The starting design was an antibody Fv set against two helices and a loop of a Dabb family protein from Oscillospiraceae.

Target sequence: MIRHIVFWNLKEEAEGKTKEQNAAVIREGLEALVGKVDGLLMAEVRRNFNPGGMDLCLVSEFESKEALNAYQTNPLHVKVKEFVHKVVTDRAVTDCEL

Starting design: VH: QVQLQQPGAELVMPGASVKLSCKASGYDIAKAFMHWVKQRPGEGLEWIGEIFALVGWINDNQKFKGKATLTVDKSSSTAYMQLSSLTSEDSAVYYCARLGQDKSGRRYMEYWGQGTSVTVSS VL: DIQMTQSPSSLSASLGGKVTITCKASQDISKVLAWYQHKPGKGPRLLIHYASILQPGIPSRFSGSGSGRDYSFSISNLEPVDIATYYCLQAKYGYTFGAGTKLELK

Computed backbone of the complex, before any changes:
């Protein structure tokens, strides 16, 4: 089982929305993929409440490395990622085995 | 209490277009996947396509590309399917359907409208 | 492009009896398959998802099984309310319905 963790910083405004509104779109867009995309077991997107660090955190879990690899090119995930790319400034990722 | 409301019938001329509506209640229409399904008289169910308006996702059955156009109007909580260049082959019942709420069922159409019967007059 | 071969196209059975309907996919769909009941004048009703999981409120006399390419659906202790057309749906690679099975009572 694979844990995929992503952090983002968000633009203050983008796509006609505030940082908080765009964070909500990312959360709802990615969390809706659970059950729809093969091998994606869990996805939770949450805001950082501390002034240090990055704005937004995704914690997700996949059945296998193969499921995570297929996710990277899954067309539905790619569509969600297109929105993410319009509203973020920075990204960090960690993939670990459980 | 998810409900999908469709008009009962549409009578249309060959060569024209029709825009079928599906009014959603009990949830935010942009935050779930809406599907459209066709059934010709005496035939089986046929998947047309899906839309996830929150992120602009549309996935059409190749057979219906150029025939069916899917949209959502969030302000009226209404999904639309426009059928263009109508022929007798387009005379059918058209259903809208939403995926399930539970992650285990979120891949399958669970909530259905009652269907709109489209008749293309000869 | 996934093809779904549903058999039989129609069948006739007695009240209290048991029927079995099959669907075969053109490739492995890993249990990502649903069964629907459809009655005239109504929208289809989801009975079973993920090959074997009953929807809430569906009687246990409905059952599903299978894996890979081969799937089965059964109704035991048939009741008059079970007169309908039944469809499988694969949902792994896009969406494809089987051709349907029309169930009639003798």
């Amino acid at each position: 089982m694979i844990r995929h963790i992503v952090f983002w910083n968000l633009k203050e405004e983008a796509e006609g929305k505030t940082k908080e509104q765009n964070a909500a779109v990312i959360r709802e867009g990615l969390e809706a993929l659970v059950g729809k995309v093969d091998g994606l077991l869990m996805a939770e997107v949450r805001r950082n409440f501390n002034p240090g660090g990055m704005d937004l955190c995704l914690v997700s879990e996949f059945e296998s490395k193969e499921a995570l690899n297929a996710y990277q090119t899954n067309p539905l995930h790619v569509k969600v990622k297109e929105f993410v790319h319009k509203v973020v400034t920075d990204r960090a990722v960690t993939d670990c085995e459980l | 209490q998810v409900q999908l409301q469709q008009p009962g019938a549409e009578l249309v001329m060959p060569g024209a277009s029709v825009k079928l509506s599906c009014k959603a209640s009990g949830y935010d229409i942009a935050k779930a996947f809406m599907h459209w399904v066709k059934q010709r008289p005496g035939e089986g169910l046929e998947w047309i396509g899906e839309i996830f308006a929150l992120v602009g996702w549309i996935n059409d059955n190749q057979k219906f590309k150029g025939k069916a156009t899917l949209t959502v109007d969030k302000s009226s909580s209404t999904a639309y399917m426009q059928l263009s260049s109508l022929t007798s082959e387009d005379s059918a019942v058209y259903y809208c359907a939403r995926l399930g709420q539970d992650k285990s069922g979120r891949r399958y159409m669970e909530y259905w409208g009652q269907g709109t019967s489209v008749t293309v007059s000869s | 492009d996934i093809q779904m071969t549903q058999s039989p196209s129609s069948l006739s059975a007695s009240l209290g009896g048991k029927v079995t309907i099959t669907c075969k996919a053109s490739q492995d769909i890993s249990k990502v398959l649903a069964w629907y009941q459809h009655k005239p004048g109504k929208g289809p009703r989801l009975l079973i998802h993920y090959a074997s999981i009953l929807q809430p409120g569906i009687p246990s006399r409905f059952s599903g099984s299978g894996s890979g390419r081969d799937y089965s659906f059964s109704i035991s202790n048939l009741e008059p309310v079970d007169i309908a057309t039944y469809y499988c749906l694969q949902a792994k690679y896009g969406y494809t319905f089987g051709a349907g099975t029309k169930l009639e009572l003798k």

All structures and outcomes here were predicted by computation, and none was measured. Numbering is sequential along each chain, and binder residues are marked heavy or light.

Heavy Phe52, Leu54, Val55 and Trp57, in CDR-H2, covered the helices, while heavy Lys31 paired with target Glu28. In the target's loop, Lys36 was surrounded by heavy Phe33, Glu50 and Leu99 and light Tyr95. Nearby, target Asp38 formed salt bridges with heavy Arg107 and light Lys92.

## Candidate 1

Changing heavy valine 55 to glycine made the modelled interaction much weaker. The valine had rested on target Val80, and without it no reliable pose emerged. Glycine removes that hydrophobic contact and may also loosen CDR-H2. The starting design remained the current lead.

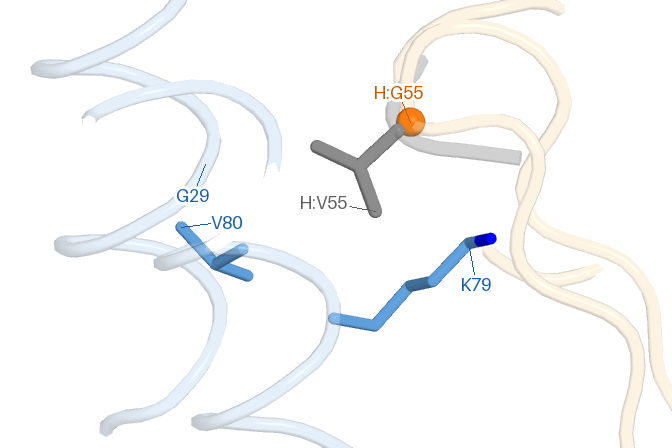
Heavy valine 55 to glycine, overlaid on the earlier pose near target Gly29, Lys79 and Val80, with the old residue gray, the new orange and the target's blue. These views use one predicted model apiece and draw its polar contacts as dashes; some don't hold up in repeat predictions, and the text doesn't count them.

## Candidate 2

With heavy leucine 54 to isoleucine and heavy tryptophan 57 to tyrosine, the design was predicted to bind more tightly and became the current lead. Heavy Ile54 still touched target Val25 and Glu28, and heavy Tyr57 still lay against target Pro75, Leu76 and Lys79. These unchanged contacts did not explain the gain or show which edit supplied it.

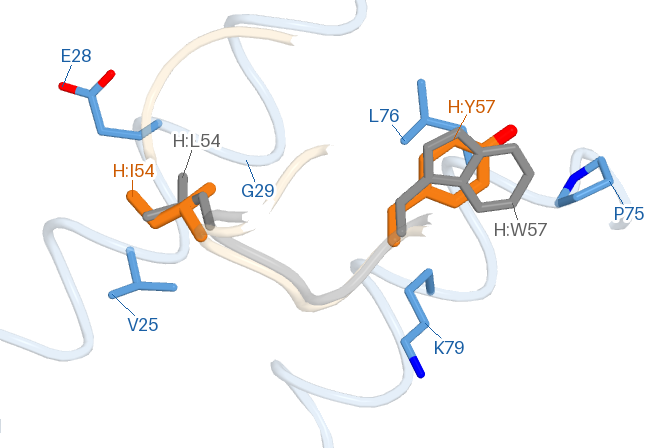
Heavy leucine 54 to isoleucine and tryptophan 57 to tyrosine, with target Val25, Glu28, Pro75, Leu76 and Lys79.

## Candidate 3

Heavy valine 55 to tryptophan, tyrosine 57 to isoleucine and arginine 107 to threonine were together predicted to be very harmful. The binder could not be placed with confidence. Possible causes included crowding at target Val80, loss of the ring beside target Pro75, and removal of the charge facing target Asp38.

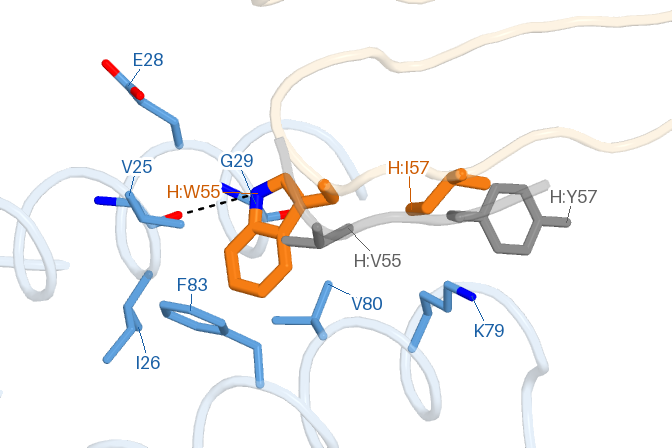
Heavy valine 55 to tryptophan and tyrosine 57 to isoleucine, with target Val25, Gly29, Lys79, Val80 and Phe83.

## Candidate 4

The modelled interaction got weaker with heavy tyrosine 57 to phenylalanine plus light tyrosine 95 to aspartate. Heavy Phe57 kept the same partners, but light Asp95 lost the hydrogen bond to target Lys36, although heavy Arg106 gained contact there. Aspartate may be too short to reach the lysine despite its complementary charge, but neither edit was tested alone.

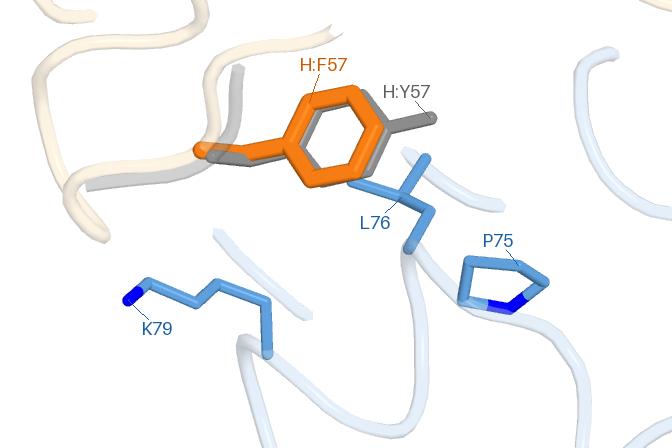
Heavy tyrosine 57 to phenylalanine, with target Pro75, Leu76 and Lys79.

## Candidate 5

Combining heavy phenylalanine 33 to glycine with heavy valine 55 to tyrosine was expected to hurt badly. The phenylalanine had spanned target Lys36 and Leu76, and the valine had met target Val80. With no dependable new pose, a cavity at the first site and crowding at the second were only plausible explanations.

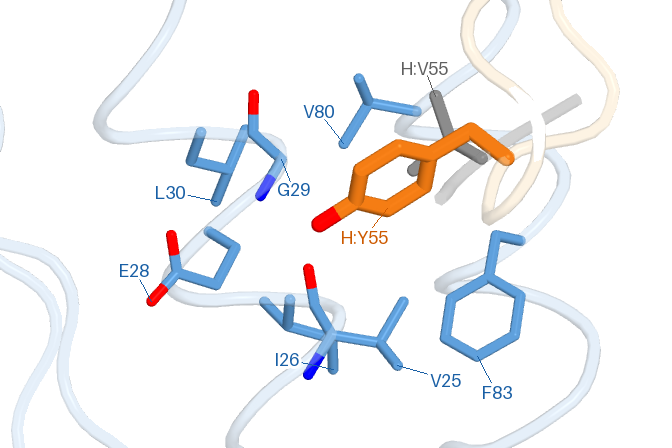
Heavy valine 55 to tyrosine, overlaid on the earlier pose near target Val25, Gly29, Val80 and Phe83.

## Candidate 6

After heavy phenylalanine 52 to tryptophan, the design was predicted to bind more weakly. The larger ring kept target Gly29 and Ala32 and also reached Leu33 and Val80. Heavy Val55 picked up target Lys79, and heavy Arg106 picked up target Lys36. The added contacts did not explain the decline, though tryptophan may sit awkwardly so close to the helix.

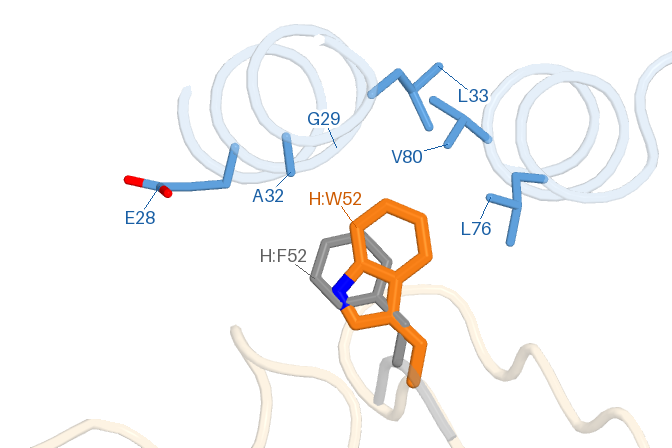
Heavy phenylalanine 52 to tryptophan, with target Gly29, Ala32, Leu33 and Val80.

## Candidate 7

Heavy glycine 105 to leucine was predicted to be helpful and joined the edits from candidate 2 in the current lead. Neither residue made lasting contact with the target, so the benefit was presumably indirect. Leucine restricts the backbone more than glycine and may have steadied CDR-H3.

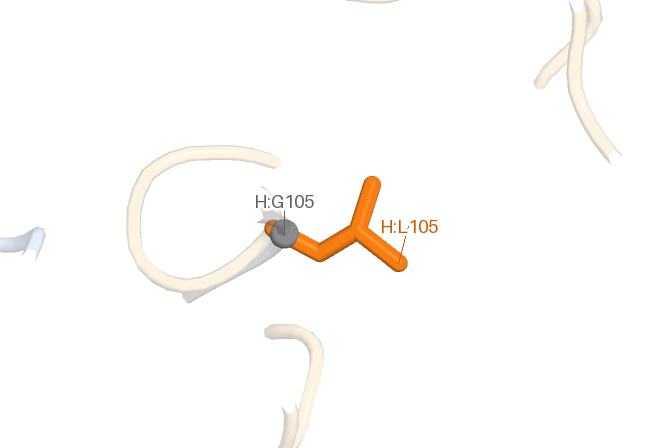
Heavy glycine 105 to leucine, with no target residue near enough to draw.

## Candidate 8

The edit of heavy arginine 107 to isoleucine left the modelled interaction far weaker. Arginine had hydrogen-bonded to the backbone of target Gly35 and Lys36, leaned on that lysine and formed a salt bridge with Asp38. Isoleucine, whose side chain cannot make those polar bonds, touched only target Gly35. Heavy Leu99, Lys103 and Arg106 also lost contacts, suggesting that the arginine helped seat the whole loop.

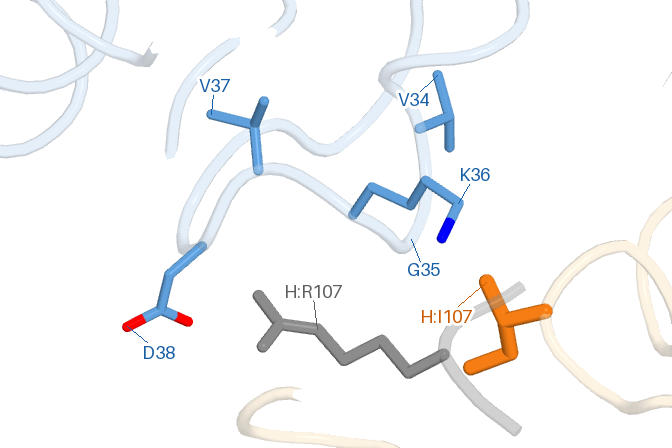
Heavy arginine 107 to isoleucine, with target Val34 through Asp38.

## Candidate 9

Heavy phenylalanine 33 to tyrosine, isoleucine 54 to valine and tyrosine 57 to phenylalanine gave a design predicted to bind much more weakly. Heavy Tyr33 and Val54 kept their predecessors' partners, while heavy Phe57 lost target Pro75 but retained Leu76 and Lys79. That small difference hardly accounted for so large a drop from conservative edits.

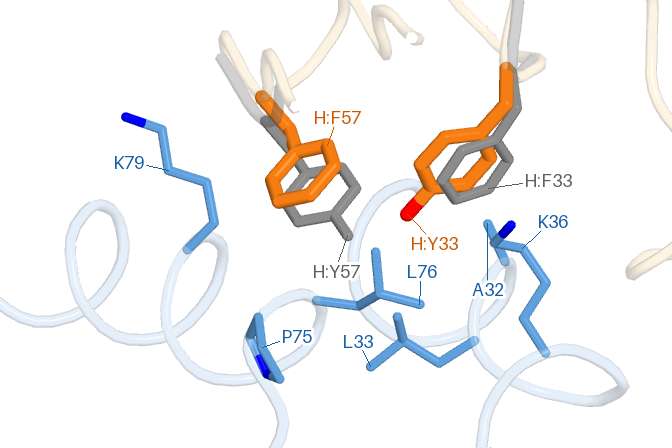
Heavy phenylalanine 33 to tyrosine and tyrosine 57 to phenylalanine, with target Lys36, Pro75, Leu76 and Lys79.

## Candidate 10

Together, heavy lysine 103 to phenylalanine and arginine 107 to asparagine were expected to hurt severely. The lysine had touched target Val34 and the arginine had paired with target Asp38, but the variant had no trustworthy pose. Losing that charge pair would fit candidate 8, although the other edit may have contributed.

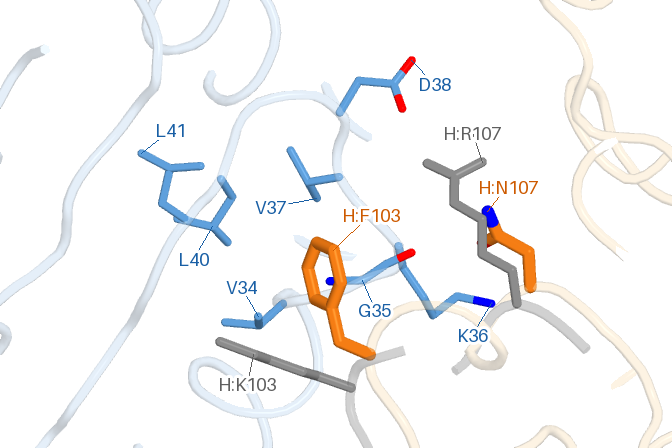
Heavy lysine 103 to phenylalanine and arginine 107 to asparagine, with target Val34 through Asp38.

## Candidate 11

The modelled interaction got stronger with heavy isoleucine 54 to leucine, leucine 99 to alanine and tyrosine 108 to phenylalanine, and all three entered the current lead. The restored heavy Leu54 kept target Val25 and Glu28, heavy Ala99 gave up target Lys36, and heavy position 108 had no stable contact before or after.

Elsewhere, heavy Val55 gained target Lys79 and heavy Arg106 gained target Lys36, while heavy Phe52 lost target Gly29. The interface may have resettled, but the same gains appeared in candidate 6, so they could not explain the improvement alone.

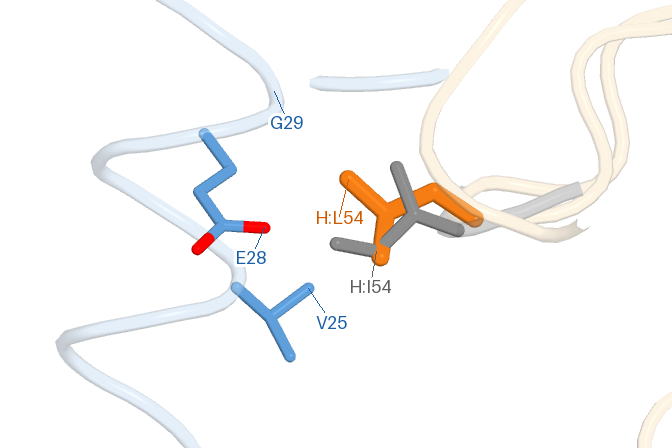
Heavy isoleucine 54 to leucine, with target Val25, Glu28 and Gly29.

## Candidate 12

Heavy arginine 107 to lysine with phenylalanine 108 to tyrosine was predicted to be harmless, but offered no gain and was not kept. Heavy Lys107 lost the backbone hydrogen bonds yet still touched target Lys36 and paired with Asp38. Heavy Tyr108 made no persistent contact. Set beside candidate 8, this suggested that a long, positive side chain mattered more than those hydrogen bonds.

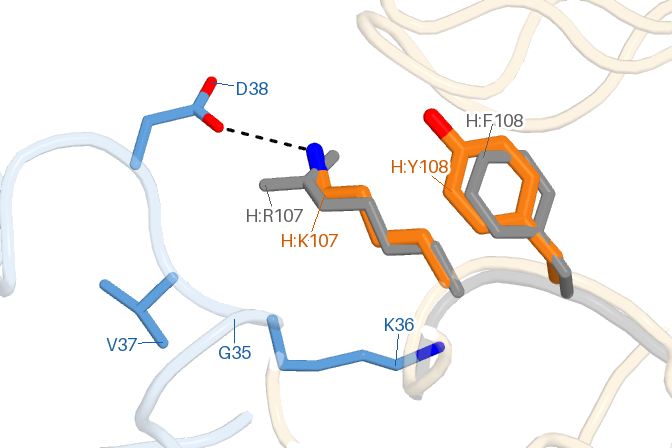
Heavy arginine 107 to lysine and phenylalanine 108 to tyrosine, with target Gly35 through Asp38.

## Candidate 13

Predicted binding stayed about level after heavy valine 55 to threonine and glycine 56 to alanine, leaving the current lead in place. Threonine, branched like valine, kept target Lys79 and Val80, which suggested that shape mattered here. Heavy position 56 only grazed target Lys79 either way. Heavy Arg106 lost its hydrogen bond to the backbone of target Glu31 without evident net cost.

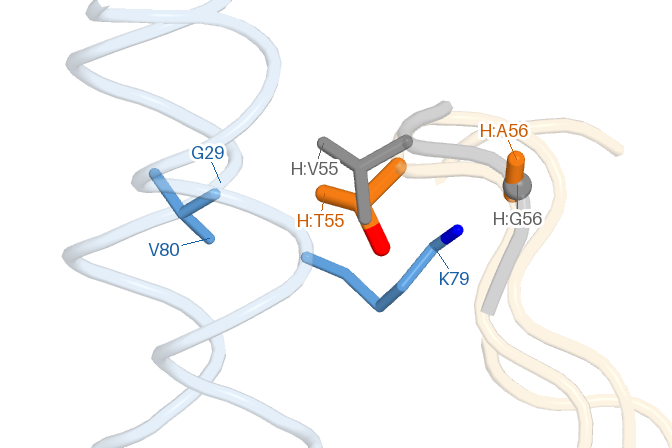
Heavy valine 55 to threonine and glycine 56 to alanine, with target Gly29, Lys79 and Val80.

## Candidate 14

Pairing heavy phenylalanine 33 to lysine with heavy tyrosine 57 to tryptophan was predicted to be highly damaging. Both original rings had touched target Leu76, and no convincing pose remained. Because the starting design had accommodated that tryptophan, suspicion fell on the lysine, which would put a like charge beside target Lys36.

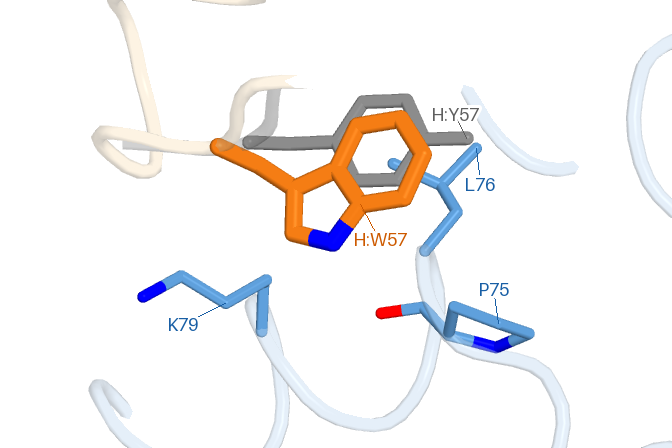
Heavy tyrosine 57 to tryptophan, overlaid on the earlier pose near target Pro75, Leu76 and Lys79.

## Candidate 15

With heavy phenylalanine 33 to arginine, phenylalanine 52 to tyrosine and leucine 54 to glutamine, the modelled interaction became far weaker. The binder's placement was uncertain. Each edit added polarity where a hydrophobic side chain had met the target, at Leu76, Ala32 and Val25 respectively, which probably disrupted packing.

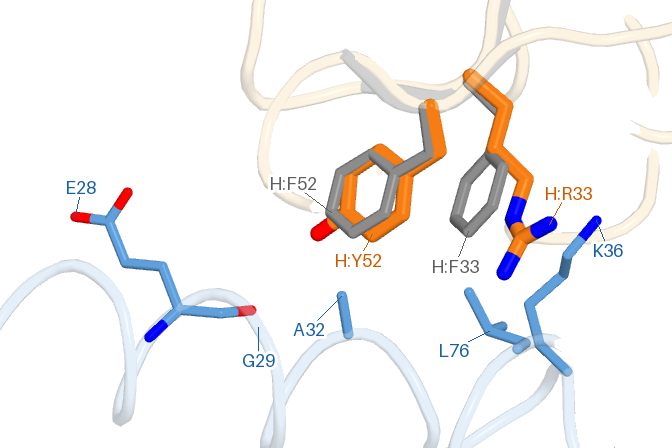
Heavy phenylalanine 33 to arginine and phenylalanine 52 to tyrosine, overlaid on the earlier pose near target Ala32, Lys36 and Leu76.

## What the predictions favored

Candidate 11 was the best overall, with a confidently modelled interface and much tighter predicted binding than the start. Its net edits were heavy tryptophan 57 to tyrosine, leucine 99 to alanine, glycine 105 to leucine and tyrosine 108 to phenylalanine.

Final design: VH: QVQLQQPGAELVMPGASVKLSCKASGYDIAKAFMHWVKQRPGEGLEWIGEIFALVGYINDNQKFKGKATLTVDKSSSTAYMQLSSLTSEDSAVYYCARAGQDKSLRRFMEYWGQGTSVTVSS VL: DIQMTQSPSSLSASLGGKVTITCKASQDISKVLAWYQHKPGKGPRLLIHYASILQPGIPSRFSGSGSGRDYSFSISNLEPVDIATYYCLQAKYGYTFGAGTKLELK

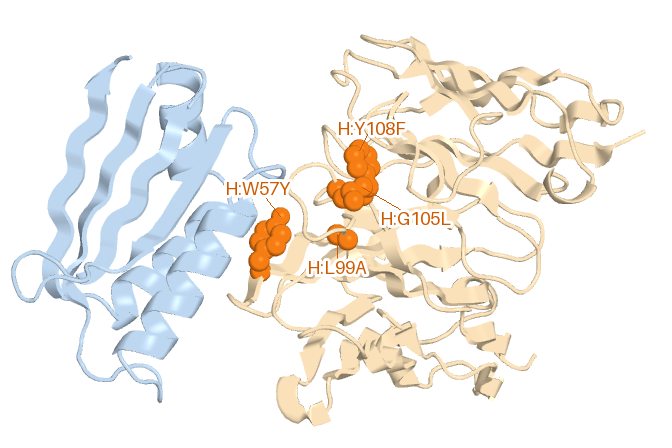
The final complex, with the target pale blue, the binder pale orange and side chains that differ from the start as orange spheres.

Against the target's helices, the predictions favored closely sized packing residues: phenylalanine at heavy 33 and 52, leucine or isoleucine at heavy 54, a small branched side chain at heavy 55, and tyrosine at heavy 57. At the target's loop, they favored arginine or lysine at heavy 107 facing Asp38, and light Tyr95 reaching Lys36. Leucine was preferred to glycine at heavy 105 despite lacking steady contact. Heavy Lys31, Glu50 and Arg106 and light Lys92 supplied further polar contacts but were never varied.

The clearest things to avoid were glycine at heavy 55, tryptophan at heavy 52 and loss of the positive charge at heavy 107. Combined edits also argued, less directly, against large rings at heavy 55 and positive charge at heavy 33.